An antibody binding this site on a bacterial 2OG-Fe(II) oxygenase faces a mixed surface, where acidic and basic side chains lie among aromatic rings, leucines and exposed backbone. Covering the greasy parts is favorable, but polar groups that lose their water need new partners.

Target sequence: MTEPLIKPFAHPVNDTLMRALFFPNEFSPEECQRLQAIPADADLTRHYQQIAAQDMPVYTQNGRFESELLPYQPQNEWLFDRLGKILQSVNQDYYQFELGNLAGTQRVNFGPGDYLDWHLELGEGLFSLRKISLILFLSPASEYTGGKLEIGSSSQRHQNQSQGSLLIFPAYFMTRIHAVQSGKLAFLQTWVHGKNPFA

Starting antibody Fv: VH: EVKLVESGGGLVKPGGSLKLSCAASGFTVSDYDMSWVRQTADKRLEWVASITTGGTTYYSGSVKGRFTISRDIARNILYLQMSSLRSEDTAMYYCARDFWLIPIMAYWGQGTLVTVSA VL: DVVVTQTPLSLPVSLGDQASISCRSSQSLLGSDGEIYLEWYLQKPGQSPKLLIYKVYGRYSGVPDRFSGSGSGTDFTLKISRVEAEDLGVYYCFQVLNYPRTFGGGTKLEIK

Predicted structure:
Amino acid sequence: MTEPLIKPFAHPVNDTLMRALFFPNEFSPEECQRLQAIPADADLTRHYQQIAAQDMPVYTQNGRFESELLPYQPQNEWLFDRLGKILQSVNQDYYQFELGNLAGTQRVNFGPGDYLDWHLELGEGLFSLRKISLILFLSPASEYTGGKLEIGSSSQRHQNQSQGSLLIFPAYFMTRIHAVQSGKLAFLQTWVHGKNPFA
Amino acid sequence: EVKLVESGGGLVKPGGSLKLSCAASGFTVSDYDMSWVRQTADKRLEWVASITTGGTTYYSGSVKGRFTISRDIARNILYLQMSSLRSEDTAMYYCARDFWLIPIMAYWGQGTLVTVSA
Amino acid sequence: DVVVTQTPLSLPVSLGDQASISCRSSQSLLGSDGEIYLEWYLQKPGQSPKLLIYKVYGRYSGVPDRFSGSGSGTDFTLKISRVEAEDLGVYYCFQVLNYPRTFGGGTKLEIK
């Protein structure tokens, strides 16, 4: 009887730590419409905005956009269950970070003139705990112009932003969103925190 | 529709044993953390035990060593095996569905009464 | 163990009044993810407890906007802006940061 060869890292080297992951067509257009219709929670949104104003000032200093937090409720359980399973699988297969809980789920909107310049998902205080960011594109690409998302320093590196696609990346990646020229770019964004910062 | 139905409560003597069941429908018990919560006659609530999706168990100090939480995934049933029962274990026992990402108990059963009396 | 203390134990009100219930934790409920792990439950007579508020501020589905939660790492408040007859019952705060998870002693909201 032969056992399968098991080759864990003898030394913990993981080249996937420098890779953003893209998953096309993970959510249907109908699911994206459902997500856009979820009522936001004003109390959660206000609490988040107060913390972000102190600890993630880049959002207001180098950006203009709207965001609002989505509540955990029976009609939204399918979303949170699905995101949790995806994030757990991605972390197990790729990043292998020490993870805690999902930290807020936001609907983010960029109308004409809205943008977010180069930033990390990491910040001070609570934002130092972020490990993984997930973006789910909600609006069809035909509904807006501009609003291109980039990862890294090259302005020629544009991500596919088709409706229903997921973009997942470690919180230490630089991203920006170019100004929207017309229409509305909408996406859902969530993060998984660790029990401790990367340090 | 998520539904939880407890059963197995009744009258038992001190030092006795009892096994509670919680029949779940509308979801799979292994996809969620599951909990038992009890309420005494004075209306105080006490968390009793939890089992995670991965099978890890936690107990309150008042029941640790005497109670065992378990589940039968094939039948979709959560259990609470109670042993060495005491009069202070007299309570309404609720089954609740929990969630590992956002720890909330949004779904509860209607409860089953356990009375421990000589 | 984290001790959670509620005040008052009984809160008589008239319909239409504002009600305020306090909850204090012996330890901070701020988790490593930056969220605060305190919940509020209501148990109406003859019913199981029902979730009202999670993570201090979040209203669960079906909870009217007259209910609001506030607080910080150790001190929390549930407010009802205009008490209605269906709000009567016993209110519990509940910490879910640490095992064992612990309830407050309860606050009975009742009509004068």

All structures and binding outcomes here are predicted from models of the complex, not measured. Numbering runs sequentially along each chain, and residues without a VH or VL label belong to the target.

## Round 1: VL 57

Would replacing VL tyrosine 57 with asparagine give a better binder? No, the prediction is a worse one. This CDR-L2 ring rests against Asp43 and His47, and without it no reliable binding arrangement emerges. A small amide probably cannot cover the same stretch of helix.

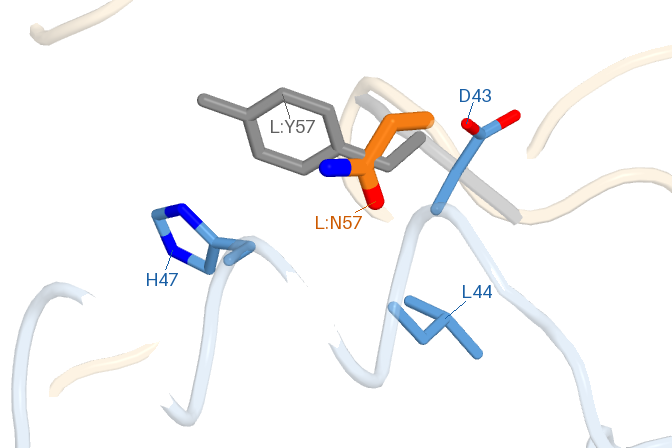
VL tyrosine 57 to asparagine, overlaid on the earlier pose near Asp43, Leu44 and His47, with the old side chain gray, the new one orange and target residues blue. In every panel, a dashed line is a polar contact in that particular model; some don't hold up in repeat predictions, and the text doesn't count them.

## Round 2: VL 59

Which way does VL arginine 59 to lysine shift predicted affinity? Neither way, to any clear degree. This CDR-L2 residue hydrogen-bonds to Gln73 through its backbone, and lysine keeps both that bond and the positive charge.

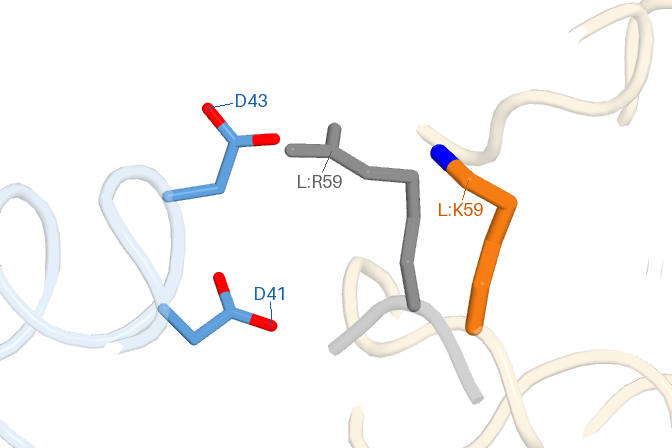
VL arginine 59 to lysine, with Asp41 and Asp43.

## Round 3: VH 98

With VH aspartate 98 changed to glutamate, would the modeled binder hold on more firmly? Yes, far more firmly. The aspartate, in CDR-H3, has no consistent target contact, and glutamate only grazes Glu77. Neighboring VH Phe99 gains packing against Glu77, while VL Asp33 loses a backbone hydrogen bond to His193. The longer side chain may reposition the loop, but the contacts do not explain so large a gain. The replacement is carried forward.

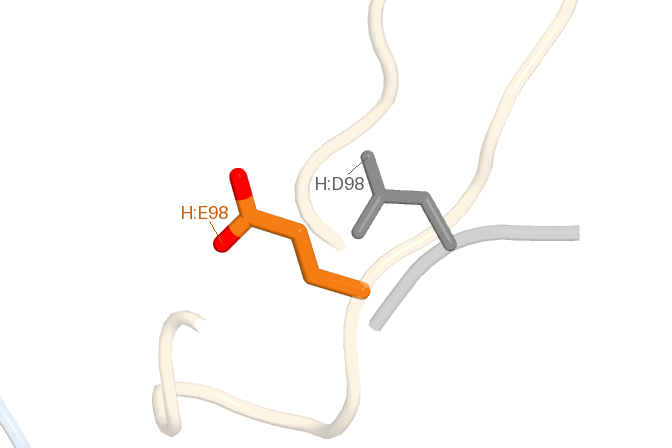
VH aspartate 98 to glutamate, with no target residue near enough to draw.

## Round 4: VH 97

Does the VH arginine 97 to glutamate variant retain less predicted affinity than the best design so far? Yes, far less. The CDR-H3 arginine forms a salt bridge with Glu77, and the variant has no dependable pose. Reversing the charge presumably turns that attraction into repulsion.

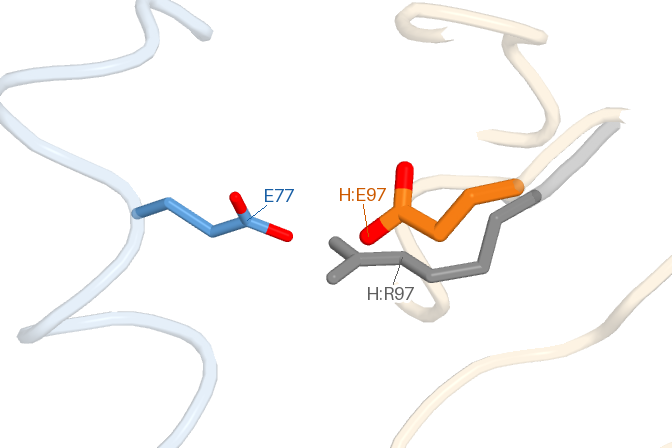
VH arginine 97 to glutamate, overlaid on the earlier pose beside Glu77.

## Round 5: VL 54

Would VL tyrosine 54 to glutamate make a better binder? No, a far worse one is predicted. This framework tyrosine lies against Leu44 and Tyr72 and hydrogen-bonds to the Tyr72 backbone. With glutamate, the model finds no convincing placement, plausibly because a charge is costly to bury against these greasy side chains.

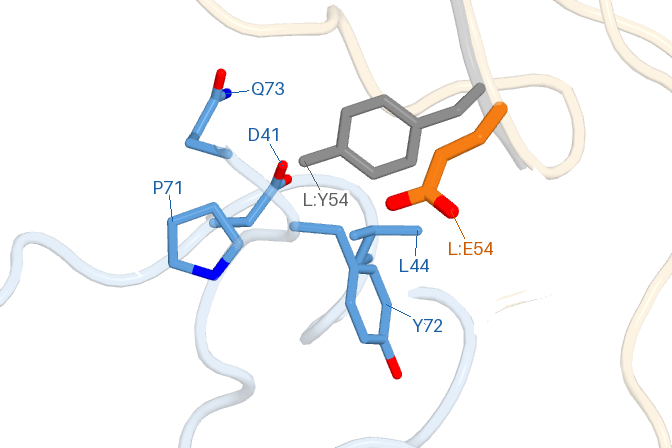
VL tyrosine 54 to glutamate, overlaid on the earlier pose near Leu44, Pro71 and Tyr72.

## Round 6: VL 32

In which direction does VL serine 32 to leucine move computed affinity? Downward. The CDR-L1 serine makes a backbone hydrogen bond to His193, which leucine trades for contact with Leu129. VL Asp33 also leaves Ala103, and VL Glu35 loses its hydrogen bond to the Gly104 backbone. The extra bulk seems to unsettle the loop.

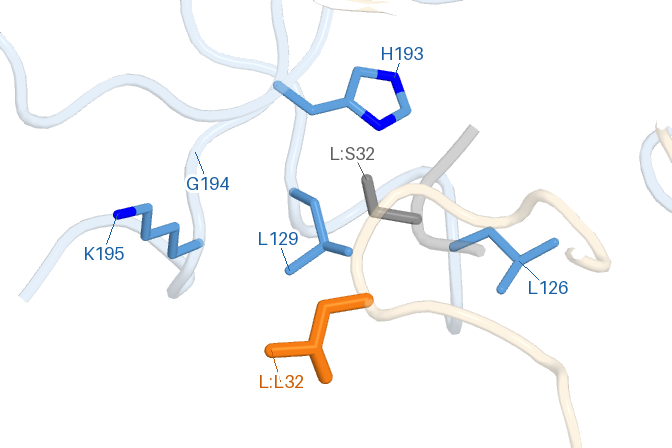
VL serine 32 to leucine, with Leu126, Leu129, His193 and Gly194.

## Round 7: VL 54

Would VL tyrosine 54 to leucine tighten the predicted grip? No, it stays about as firm. Leucine keeps the packing with Tyr72 but gives up Leu44 and the hydrogen bond to the Tyr72 backbone; the bond from VL Glu35 to Gly104 also goes. Nonpolar contact with Tyr72 apparently matters more than the hydroxyl. Tyrosine stays.

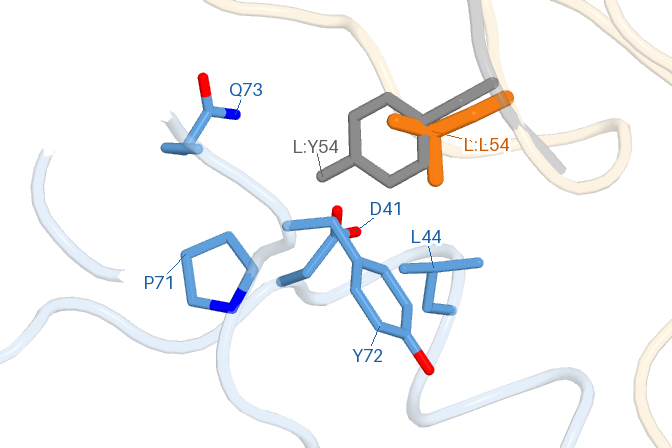
VL tyrosine 54 to leucine, with Leu44, Pro71 and Tyr72.

## Round 8: VL 54

Does VL tyrosine 54 to tryptophan leave less predicted affinity? Yes, far less. Where tyrosine fits against Leu44 and Tyr72, tryptophan yields no trustworthy pose, perhaps because its double ring is too large. Together, the three replacements suggest that this position needs an uncharged, hydrophobic side chain of limited size.

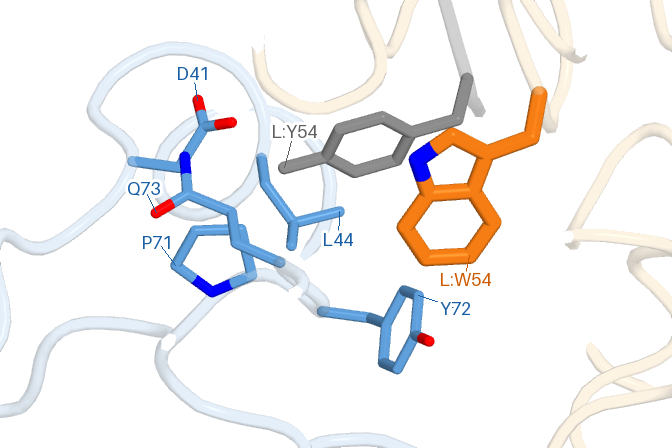
VL tyrosine 54 to tryptophan, with Leu44, Pro71 and Tyr72.

## Round 9: VH 104

Would VH isoleucine 104 to methionine improve the binder? No, it is predicted to be far worse. The CDR-H3 isoleucine sits against Tyr72, and the variant cannot be placed with confidence. Both residues are hydrophobic, so the compact, branched shape of isoleucine may be what counts.

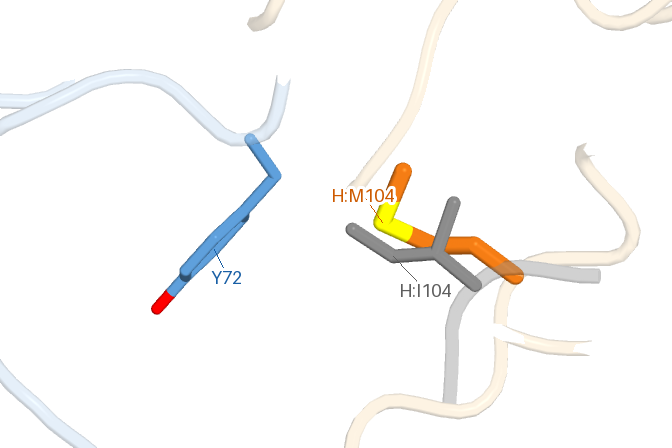
VH isoleucine 104 to methionine, with Tyr72.

## Round 10: VH 58

Which way does VH tyrosine 58 to asparagine push expected affinity? Downward. Neither residue keeps a steady contact with the target from this CDR-H2 position, so the contacts leave the loss unexplained.

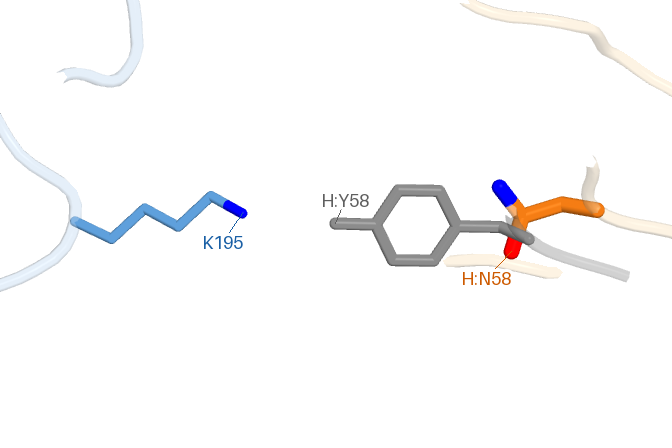
VH tyrosine 58 to asparagine, with Lys195.

## Round 11: VH 32

With VH tyrosine 32 changed to lysine, would the modeled binder hold on more firmly? Yes, far more firmly. The CDR-H1 tyrosine touches and hydrogen-bonds to Asp81, whereas lysine forms salt bridges with both Glu77 and Asp81. These acids lie one helical turn apart, so a single positive charge can serve both, which likely outweighs losing the bond from VL Glu35 to Gly104. Lysine joins VH Glu98 in the best design so far.

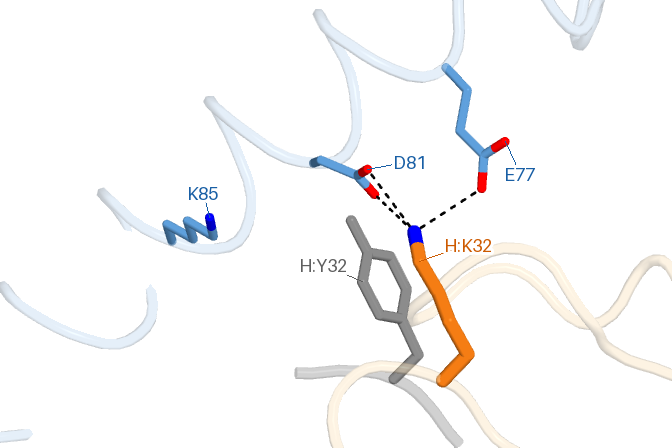
VH tyrosine 32 to lysine, with Glu77, Asp81 and Lys85.

## Round 12: VL 31

Does the VL glycine 31 to asparagine variant retain less predicted affinity? No, about the same. The CDR-L1 glycine skims Leu126, and asparagine brushes both Leu126 and Asn101. VL Asp33 and VL Tyr37 gain hydrogen bonds to Asn101, but these may merely replace bonds to water. Glycine remains.

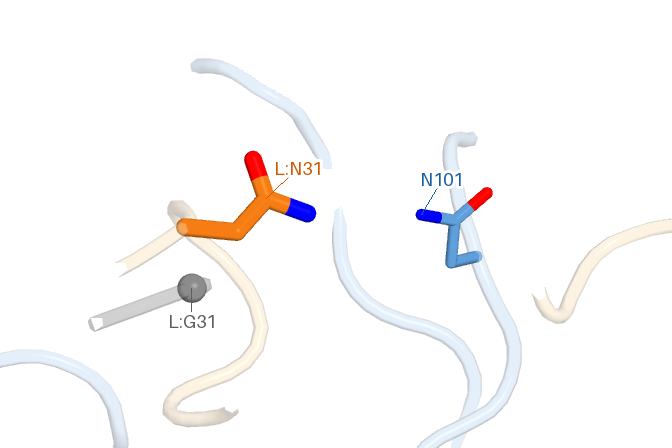
VL glycine 31 to asparagine, with Asn101.

## Round 13: VL 55

Would VL lysine 55 to asparagine give a better binder? No, the prediction is far worse. The CDR-L2 lysine lies against Tyr72, while asparagine makes only glancing contact with Tyr72 and Leu44. VH Ile102 also loses contact with Leu102. Lysine's long hydrocarbon stem probably covers the ring better, and its charge may suit this acidic neighborhood.

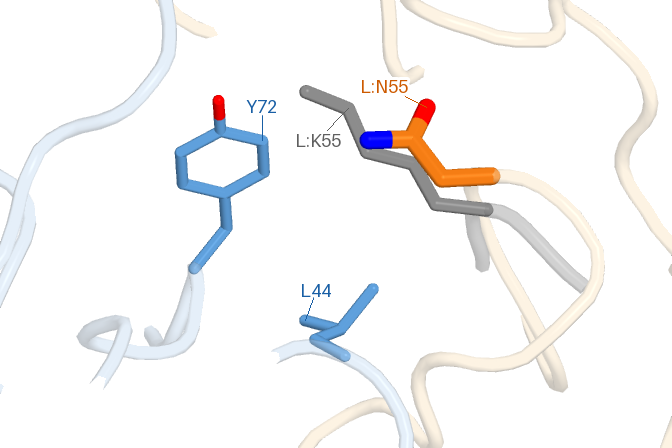
VL lysine 55 to asparagine, with Leu44 and Tyr72.

## Round 14: VH 100

In which direction does VH tryptophan 100 to leucine shift computed affinity? Upward. The CDR-H3 tryptophan covers Asp81, Gly84, Lys85 and Gln88. Leucine keeps all but Gln88, which VH Leu101 picks up. VH Asp31 gains a salt bridge with Lys85 and VL Ser32 reaches Leu129, though VH Phe99 leaves Gln73. The smaller side chain may let its neighbors settle against the helix. This replacement is kept.

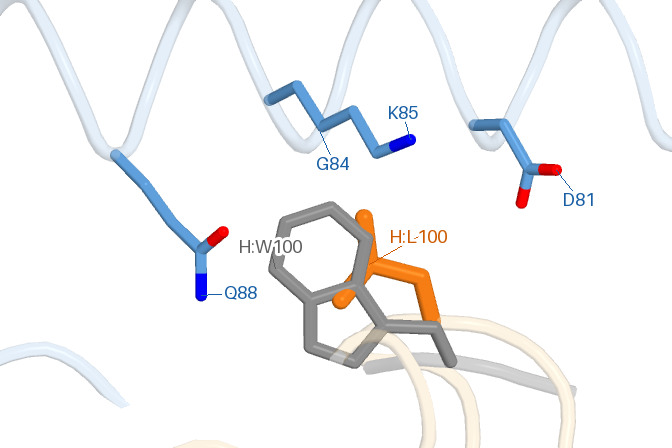
VH tryptophan 100 to leucine, with Asp81, Gly84, Lys85 and Gln88.

## Round 15: VL 60

Would VL tyrosine 60 to glycine strengthen the predicted hold? No, it weakens it. The CDR-L2 ring rests on Pro74, whereas glycine scarcely reaches Gln73. Other residues gain contacts with Pro71, Gln73 and Pro74, but VH Asp31 loses its Lys85 salt bridge, VH Leu100 leaves Asp81 and VL Ser32 leaves Leu129. Removing the ring seems to let the antibody shift.

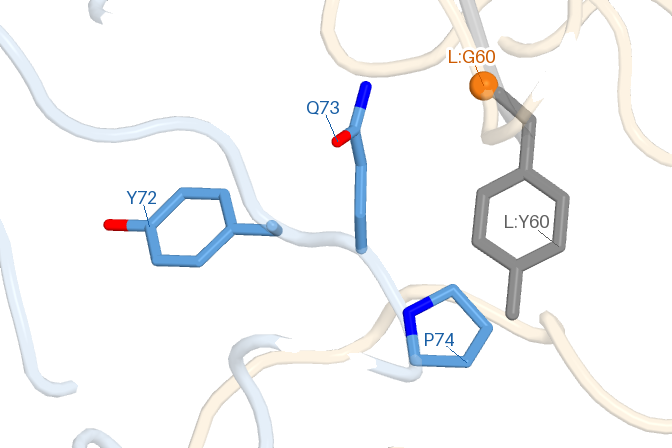
VL tyrosine 60 to glycine, with Tyr72, Gln73 and Pro74.

## Round 16: VL 30

Does VL leucine 30 to proline leave less predicted affinity than the best design so far? No, about the same. Both residues meet Leu126 from CDR-L1. VL Ser32 trades Leu129 for a hydrogen bond to the Asn101 backbone, and VL Tyr57 gains a bond to His47 as VL Gly34 and VL Ile36 lose contact with it. These changes appear to cancel, and leucine stays.

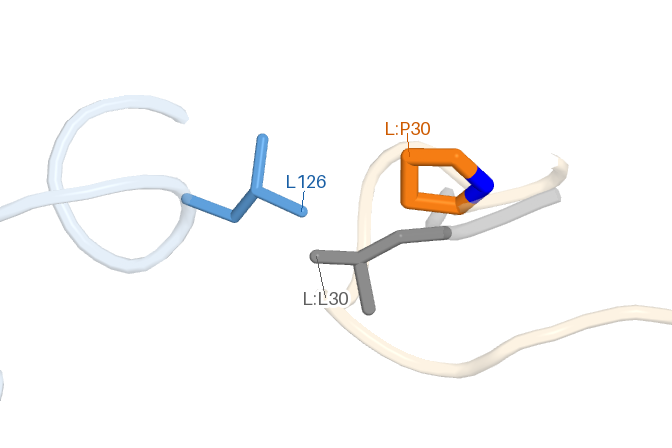
VL leucine 30 to proline, with Leu126.

## What this target wants

The best design overall comes from round 14 and is predicted to bind far better than the start. It carries three VH replacements: aspartate 98 to glutamate, tyrosine 32 to lysine and tryptophan 100 to leucine.

Final sequence: VH: EVKLVESGGGLVKPGGSLKLSCAASGFTVSDKDMSWVRQTADKRLEWVASITTGGTTYYSGSVKGRFTISRDIARNILYLQMSSLRSEDTAMYYCAREFLLIPIMAYWGQGTLVTVSA VL: DVVVTQTPLSLPVSLGDQASISCRSSQSLLGSDGEIYLEWYLQKPGQSPKLLIYKVYGRYSGVPDRFSGSGSGTDFTLKISRVEAEDLGVYYCFQVLNYPRTFGGGTKLEIK

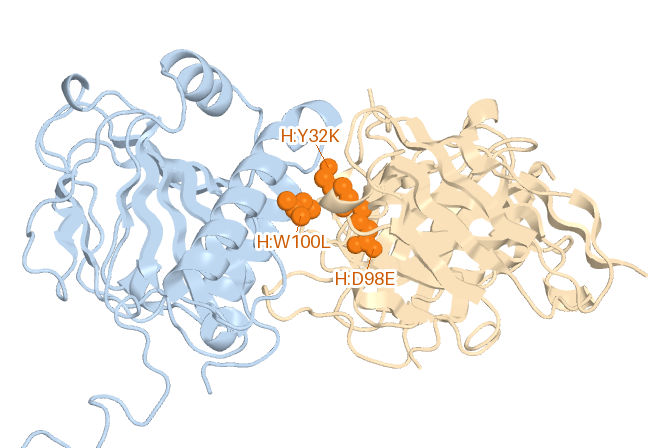
The final complex, with the target pale blue, the binder pale orange and side chains that differ from the start as orange spheres.

The predictions favor positive charge facing Glu77 and Asp81, supplied by VH Lys32 and VH Arg97. Beside them, leucine suits VH 100 better than tryptophan, with VH Asp31 pairing with Lys85. Glutamate is favored at VH 98 and tyrosine at VH 58, for reasons the contacts do not reveal.

Around Tyr72, the models favor closely fitted packing: isoleucine at VH 104, lysine at VL 55, and tyrosine or leucine at VL 54. VH Phe99 and VH Ile102 also cover Tyr72 and Phe80, though neither is varied here. Tyrosines at VL 57 and VL 60 are favored against His47 and Pro74, while VL 30, 31 and 59 tolerate the replacements tried.

The predictions argue against an acid at VH 97 or VL 54, extra bulk at VL 54 or VL 32, methionine at VH 104, and shortening the side chains at VL 55, 57 and 60.